# Sequence changes in a minibinder against a MarR-type protein

The target was the HTH marR-type domain-containing protein from Liquorilactobacillus.

Target sequence: MVDLKKAYYSLYDKIMAEQLKQESALKIPFENITPNDEFYLDILYRHKGITLSEFASLAKVTKPGATHIITRFEKLGAVYRTQSSTDKRVYHLELNSALITYYQKSYQIFDDIFRKMELCLKPDEVSFLIDLFKKMEGVL

Starting binder sequence: MPMTREQIEEHFRDLIRELEEEGALLGALFVRDQLDRFKASGPGDEDEALRRLMASYRMAAVSQ

Predicted complex (target, then binder):
Amino acid sequence: MVDLKKAYYSLYDKIMAEQLKQESALKIPFENITPNDEFYLDILYRHKGITLSEFASLAKVTKPGATHIITRFEKLGAVYRTQSSTDKRVYHLELNSALITYYQKSYQIFDDIFRKMELCLKPDEVSFLIDLFKKMEGVL
Amino acid sequence: MPMTREQIEEHFRDLIRELEEEGALLGALFVRDQLDRFKASGPGDEDEALRRLMASYRMAAVSQ
């Protein structure tokens, strides 16, 4: 008997494998970027224009640690500081445009995977599946 | 300085909480599953586990 948990893991693992495959094909435009580095850059992508203090809080690092991380990314050309127009003591962190494009494509991959999966289903099957997801969400 | 495992775990616990508060309950379950796998990972597979964890969050987040 196929149970729901096994079906969930099977489908999810296949979706994850496809996501990772397509992400690896994107080729991040900077050399020697580790998964830890991508974690920090992803925070900056998700939280546009934050200060160093805000970055430290989001990344769960000390302010000196955040300074070290950001300085390294600045030396690589991956991150820039832009002075606030309303408070000249405040600087906002910005990603290099190549990284913005990289993450935009990365975040688009899942929508593309789901569009492909939806195309193999009838419209009423898609509607029914959505109803089932909402029912399951309701008990969490 | 690289994040410790504990800092990564704390960060994703916060992200899971945010997803749950936004009503993205199935997405939060996916991230929690990958967080459990990351917690169980050893030095030889930690990088891959972190990539899977980050990808699971991206998948959950685009639904918002």

All structures and effects reported here were computed predictions, not measurements.

Step 1. Modeling suggested that, upon F12V and R58Y, the binder gained affinity for the target. In binder helix 1, Phe12 had packed against target Phe39, which the smaller valine only grazed, while binder Ile8 and Leu50 gained contact with that ring. In helix 3, Tyr58 traded arginine's salt bridges to target Glu23 and Asp42 for packing against Glu23, Tyr103 and Ser106, keeping Tyr107. This step could not separate the two changes, and both entered the baseline, the best design so far.

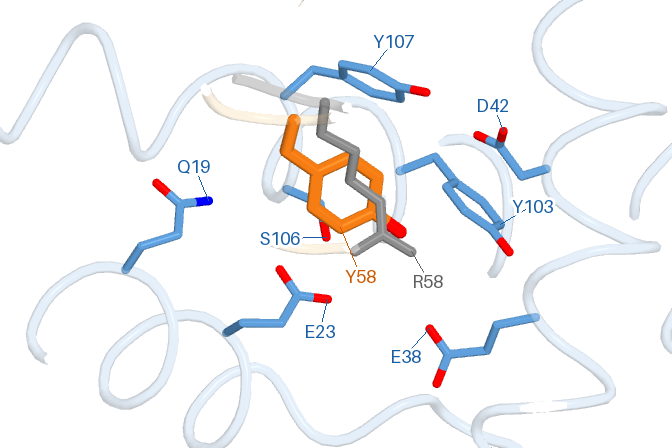
R58Y near target Glu23, Asp42 and Tyr107, with the old side chain in gray, the new one in orange and target residues in blue. Only one of the repeated predictions is pictured each time, with dashes for its possible hydrogen bonds; the description keeps to bonds found in a majority of the models.

Step 2. Engineered into the baseline, H11Q and D33E loosened predicted binding. Binder His11, in helix 1, had rested against target Phe39 and Ile43, whereas glutamine instead hydrogen-bonded to the backbone of target Leu58. In helix 2, position 33 lost its marginal contact with target Tyr12. The lost hydrophobic packing may have mattered, but neither change was isolated, and neither was kept.

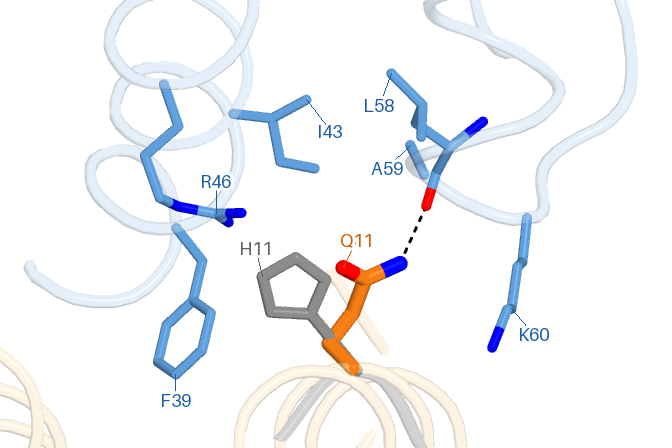
H11Q beside target Phe39, Ile43 and Leu58.

Step 3. It seemed that F30L with L50V left predicted affinity lower. In binder helix 2, Leu30 still met target Tyr12, as phenylalanine had. In helix 3, Val50 kept target Pro35 and Phe39 but no longer reached Asn36. Both replacements were smaller and may have filled the interface less fully. The baseline stood.

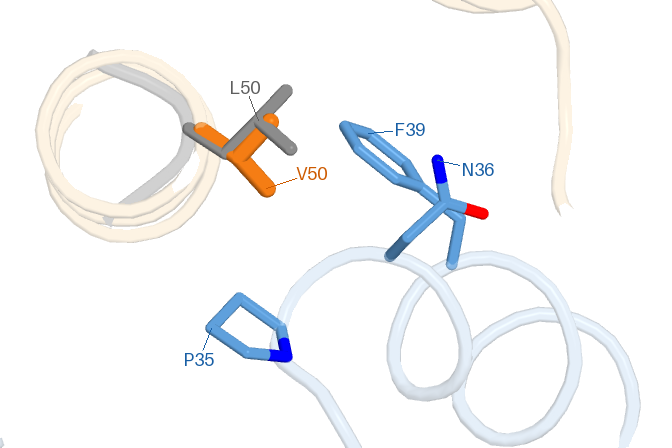
L50V beside target Pro35, Asn36 and Phe39.

Step 4. With Q7Y and L26R in place, modeled binding fell sharply. Binder Gln7, in helix 1, had only brushed target Tyr40, Lys60 and Val61, and Leu26, in helix 2, had only brushed target Tyr8. The variant could not be placed reliably on the target and was discarded. Such light contacts did not explain so large a loss.

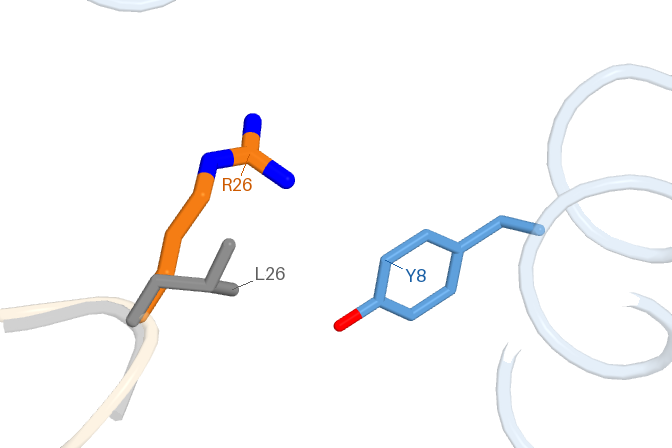
L26R near target Tyr8, with the variant laid onto the earlier design's pose.

Step 5. As a result of D33F, predicted affinity decreased. Binder Asp33 had lain at the edge of contact with target Tyr12, and phenylalanine found no lasting partner on the target. The contacts offered no clear cause, and the baseline kept aspartate.

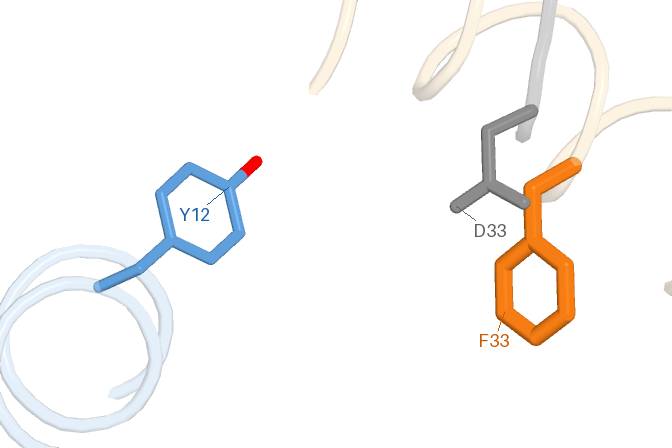
D33F near target Tyr12.

Step 6. Modeling suggested that, upon the reversion V12F, the binder lost much of its affinity. Binder Val12 had made only slight contact with target Phe39, yet restoring the ring left no dependable binding mode. This isolated valine as beneficial alongside binder Tyr58, perhaps because a small side chain let neighboring binder residues close around target Phe39. Val12 stayed.

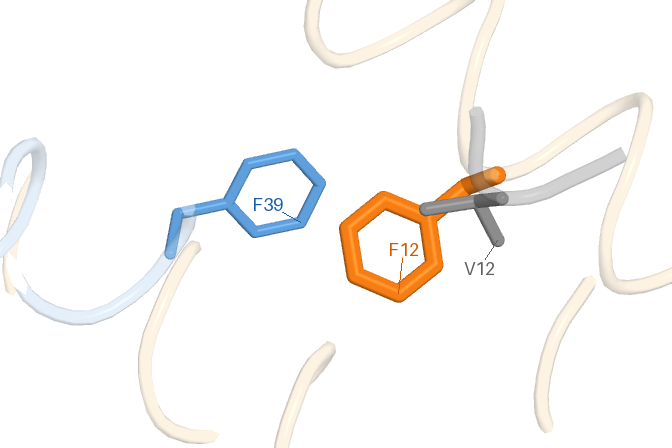
V12F beside target Phe39.

Step 7. Introduced into the baseline, M59F and S63Y weakened predicted binding. Binder Met59, in helix 3, had lain against target Met16, Gln19 and Phe110. Phenylalanine kept Phe110 and gained Ile15 but lost the other two. Tyr63, in the binder's terminal loop, also reached target Phe110, where serine had had no steady partner. The added aromatic contact brought no net benefit, and both changes were dropped.

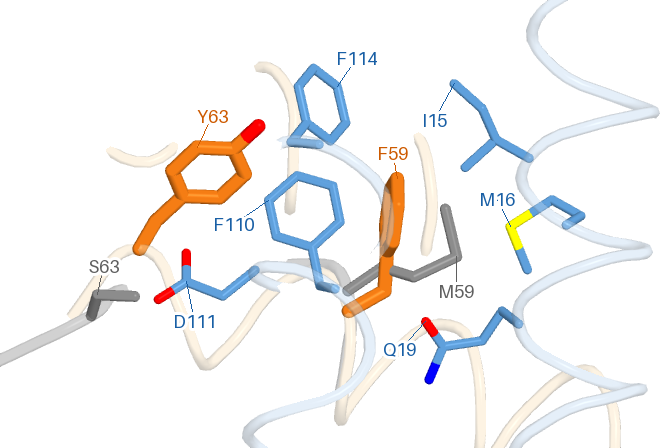
M59F and S63Y near target Ile15, Met16, Gln19 and Phe110.

Step 8. H11V appeared to leave computed affinity about where it was. Binder Val11 kept target Phe39 and exchanged Ile43 for target Ala59 and Lys60. Binder Val12 also gained packing against Phe39, while binder Leu53 lost it. One set of packing contacts may simply have substituted for another. His11 remained in the baseline.

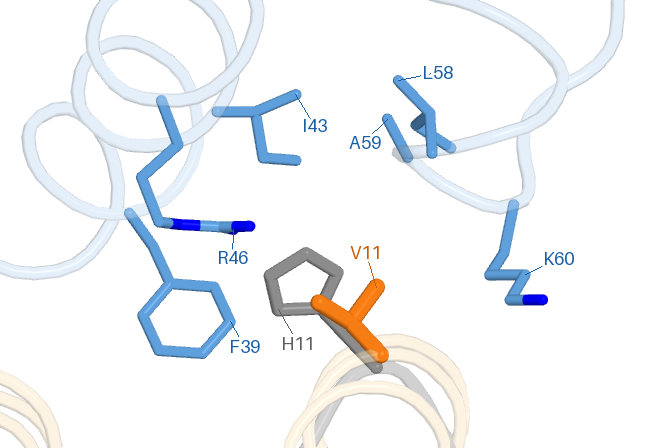
H11V among target Phe39, Ile43, Ala59 and Lys60.

Step 9. With L50V alone in place, predicted binding fell. As in step 3, binder Val50 touched target Pro35 and Phe39 but lost Asn36. The shortening was therefore costly by itself, suggesting that leucine's extra carbon was needed to span this patch. Leucine was retained.

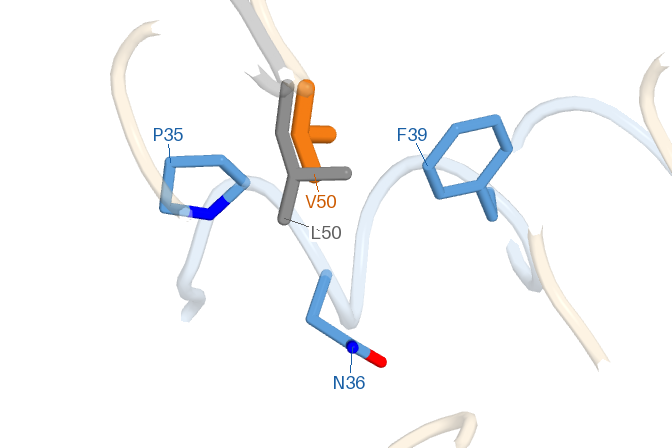
L50V with target Pro35, Asn36 and Phe39.

Step 10. As a result of E10A and F30A, modeled affinity decreased. In binder helix 1, Ala10 still touched target Lys60 but could not form glutamate's salt bridge. Binder Ala30 still met target Tyr12, with far less surface to offer. The backbone hydrogen bonds from binder Met1 and Met3 to target Tyr40 also disappeared. The loss could not be assigned to either change, and the baseline stood.

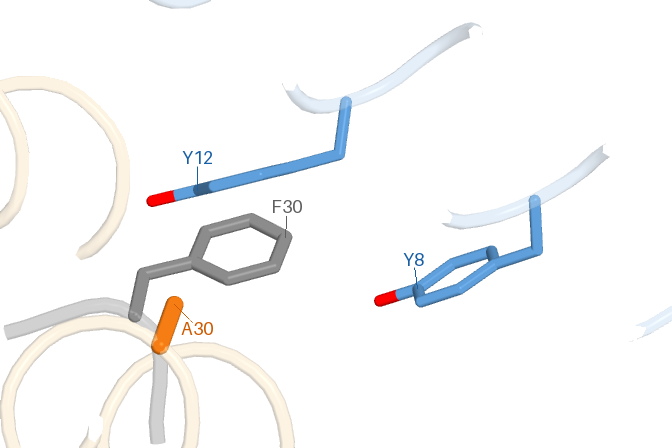
F30A near target Tyr8 and Tyr12.

Step 11. Modeling suggested that M59Y cost the binder a great deal of affinity. Binder Tyr59 kept only target Phe110, losing Met16 and Gln19 as phenylalanine had. Flexible methionine probably fitted among these residues better than a rigid ring, and tyrosine's hydroxyl may have added a burial penalty. Methionine stayed.

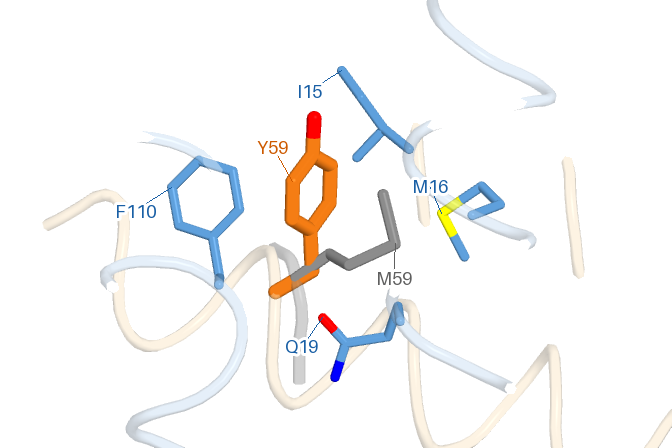
M59Y among target Ile15, Met16, Gln19 and Phe110.

Step 12. Engineered into the baseline, Y58R and M59F loosened predicted binding. Binder Arg58 formed salt bridges with target Glu23, Glu38 and Asp42, hydrogen-bonded to Ser106 and kept tyrosine's packing against Tyr103 and Tyr107. Binder Phe59 held target Phe110 but again lost Met16 and Gln19. That loss may have outweighed the new charge pairs, although this step alone could not show it. The pair was not adopted.

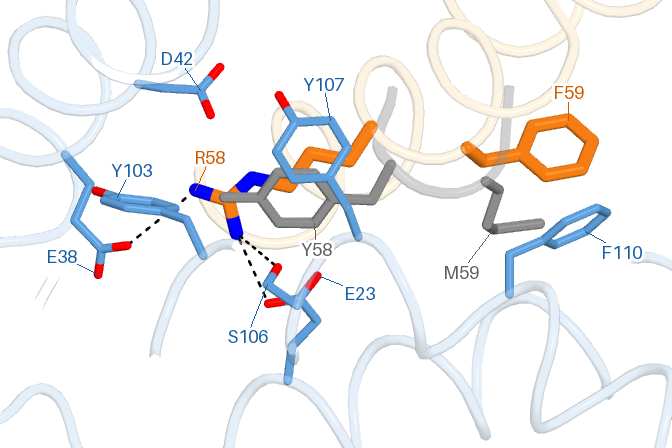
Y58R and M59F near target Glu23, Glu38, Asp42, Tyr107 and Phe110.

Step 13. It seemed that M3D left predicted affinity far lower. Met3, in the binder's N-terminal loop, had packed against target Phe39 and Tyr40 and made backbone hydrogen bonds to Asn36 and Tyr40. With aspartate, the binder's placement became uncertain. A short, charged side chain was probably a poor match for this aromatic surface, and Met3 was retained.

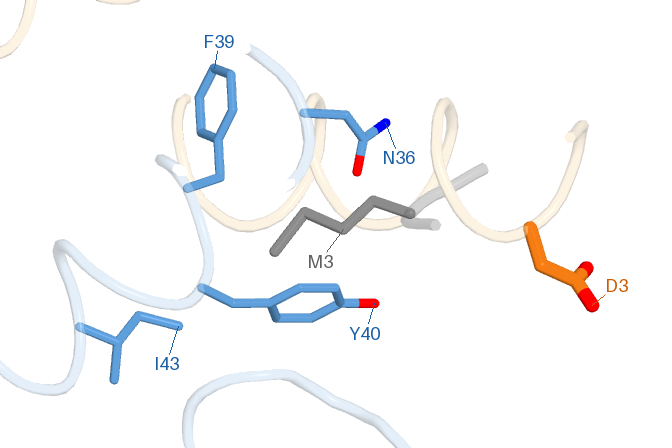
M3D near target Asn36, Phe39 and Tyr40, with the variant laid onto the earlier design's pose.

Step 14. With M3Q and F30M in place, modeled binding fell steeply. No reliable complex emerged, so the fate of binder Met3's contacts and of Phe30's packing against target Tyr12 could not be read. The result was consistent with a need for a hydrophobic residue at binder position 3, although F30M may have contributed. Neither change was kept.

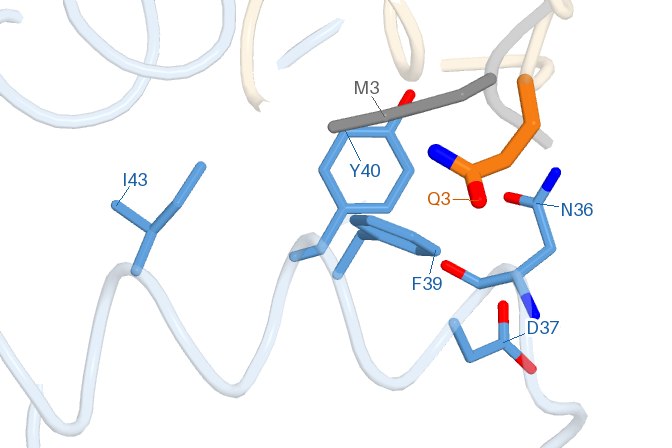
M3Q near target Asn36, Phe39 and Tyr40, with the variant superimposed on the earlier design's pose.

Step 15. As a result of Y58R alone, predicted affinity increased greatly. Binder Arg58 preserved tyrosine's packing against target Tyr103, Ser106 and Tyr107 and added salt bridges to Glu23 and Glu38. Its long chain and positive tip plausibly suited a site that was both aromatic and acidic. By comparison, M59F accounted for the loss in step 12. Arg58 joined Val12 in the new baseline.

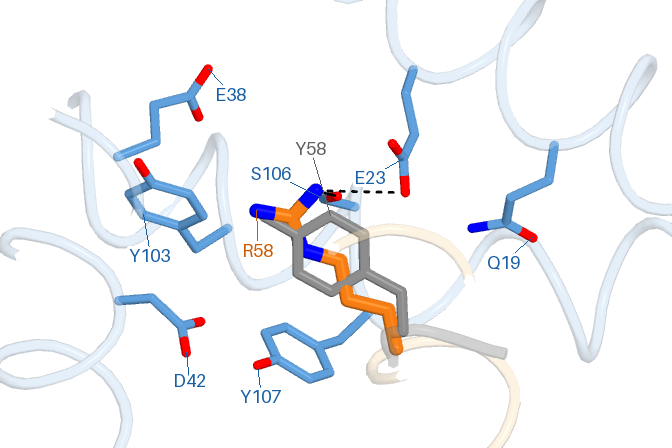
Y58R among target Glu23, Glu38, Tyr103, Ser106 and Tyr107.

Step 16. Modeling suggested that, upon P2S and R51H, the binder lost affinity. Binder Pro2 had skimmed target Asn36 and Tyr40, and serine skimmed only Asn36. In helix 3, His51 lay against target Glu23 instead of arginine's partner, Pro35. The binder's N-terminal backbone hydrogen bonds also shifted, with Met1 switching from target Tyr40 to Asn36 and Met3 losing its bond to Asn36. Either change could have been responsible, and both were dropped.

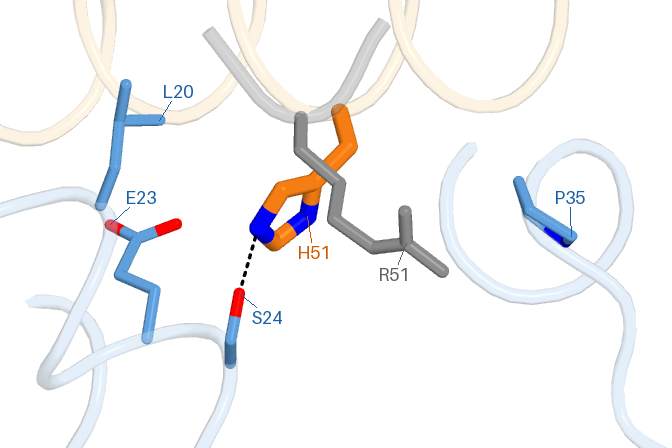
R51H near target Glu23 and Pro35.

Step 17. Built into the baseline, D47E and M59E greatly weakened predicted binding. In binder helix 3, Asp47 had touched target Pro35, and Met59 had contacted target Met16, Gln19 and Phe110. The variant had no trustworthy position on the target and was discarded. A charge in the largely nonpolar site of Met59 was the likelier cause, but it was not tested alone.

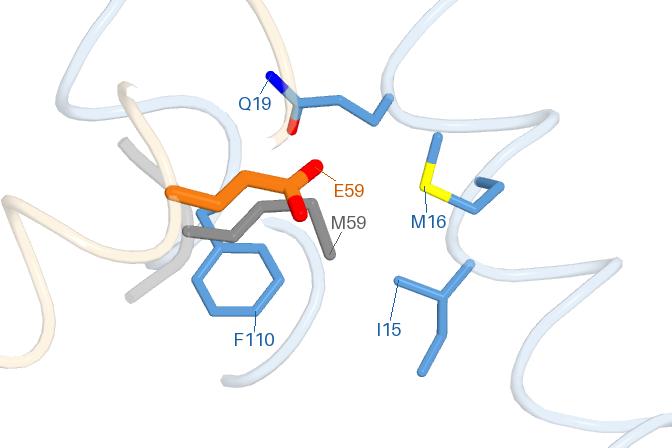
M59E near target Met16, Gln19 and Phe110, with the variant laid onto the earlier design's pose.

Step 18. E10D appeared to leave predicted affinity roughly unchanged. Binder Glu10 had packed against target Lys60 and formed a salt bridge with it, whereas the shorter aspartate scarcely reached it. That bridge seemed dispensable, possibly because binder Asp14 also paired with Lys60. The baseline kept glutamate.

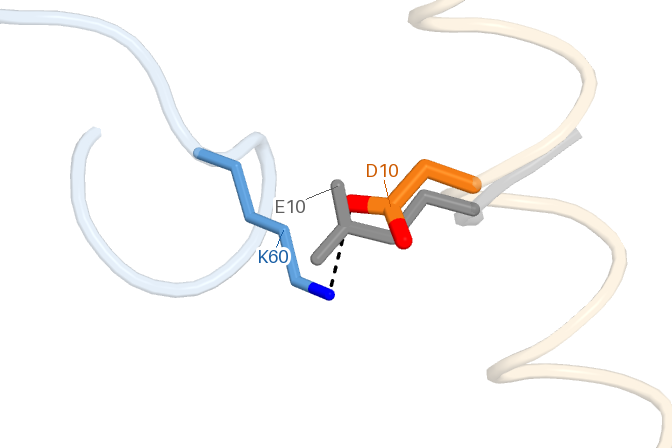
E10D beside target Lys60.

The best design was that of step 15: MPMTREQIEEHVRDLIRELEEEGALLGALFVRDQLDRFKASGPGDEDEALRRLMASYRMAAVSQ

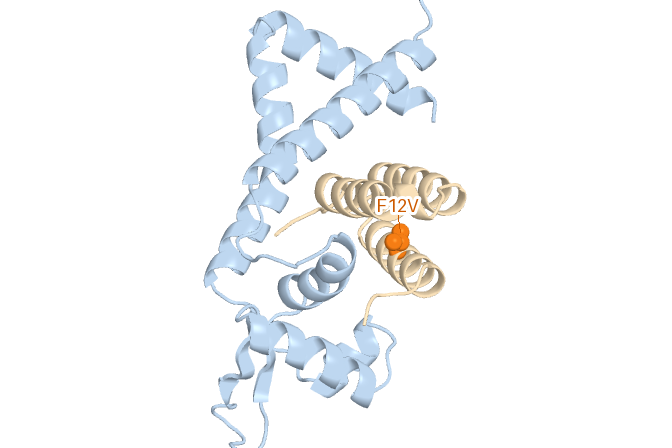
The whole final complex, with the target in pale blue, the binder in pale orange and the side chain that differs from the start as orange spheres.

This design had a confidently modeled interface and was predicted to bind far better than the starting binder. Because position 58 had returned to arginine, F12V was the only net change and accounted for the gain.

Overall, the predictions favored a binder that surrounded target Phe39 with Met3, Ile8, His11, Leu50, Leu53 and Met54, with small valine rather than phenylalanine at binder position 12. Within this group, they preferred hydrophobic methionine at position 3 and the reach of leucine at 50, while position 11 accepted histidine or valine. Further along binder helix 3, they favored arginine at 58, between the target's acidic residues and tyrosines, and flexible methionine at 59, against target Met16, Gln19 and Phe110. Binder position 10 tolerated either acidic residue, and the evidence for keeping binder Phe30 against target Tyr12 came only from paired changes. The predictions argued against aspartate at binder position 3, a shorter side chain at 50, and the aromatic rings tried at 12, 33, 58 and 59.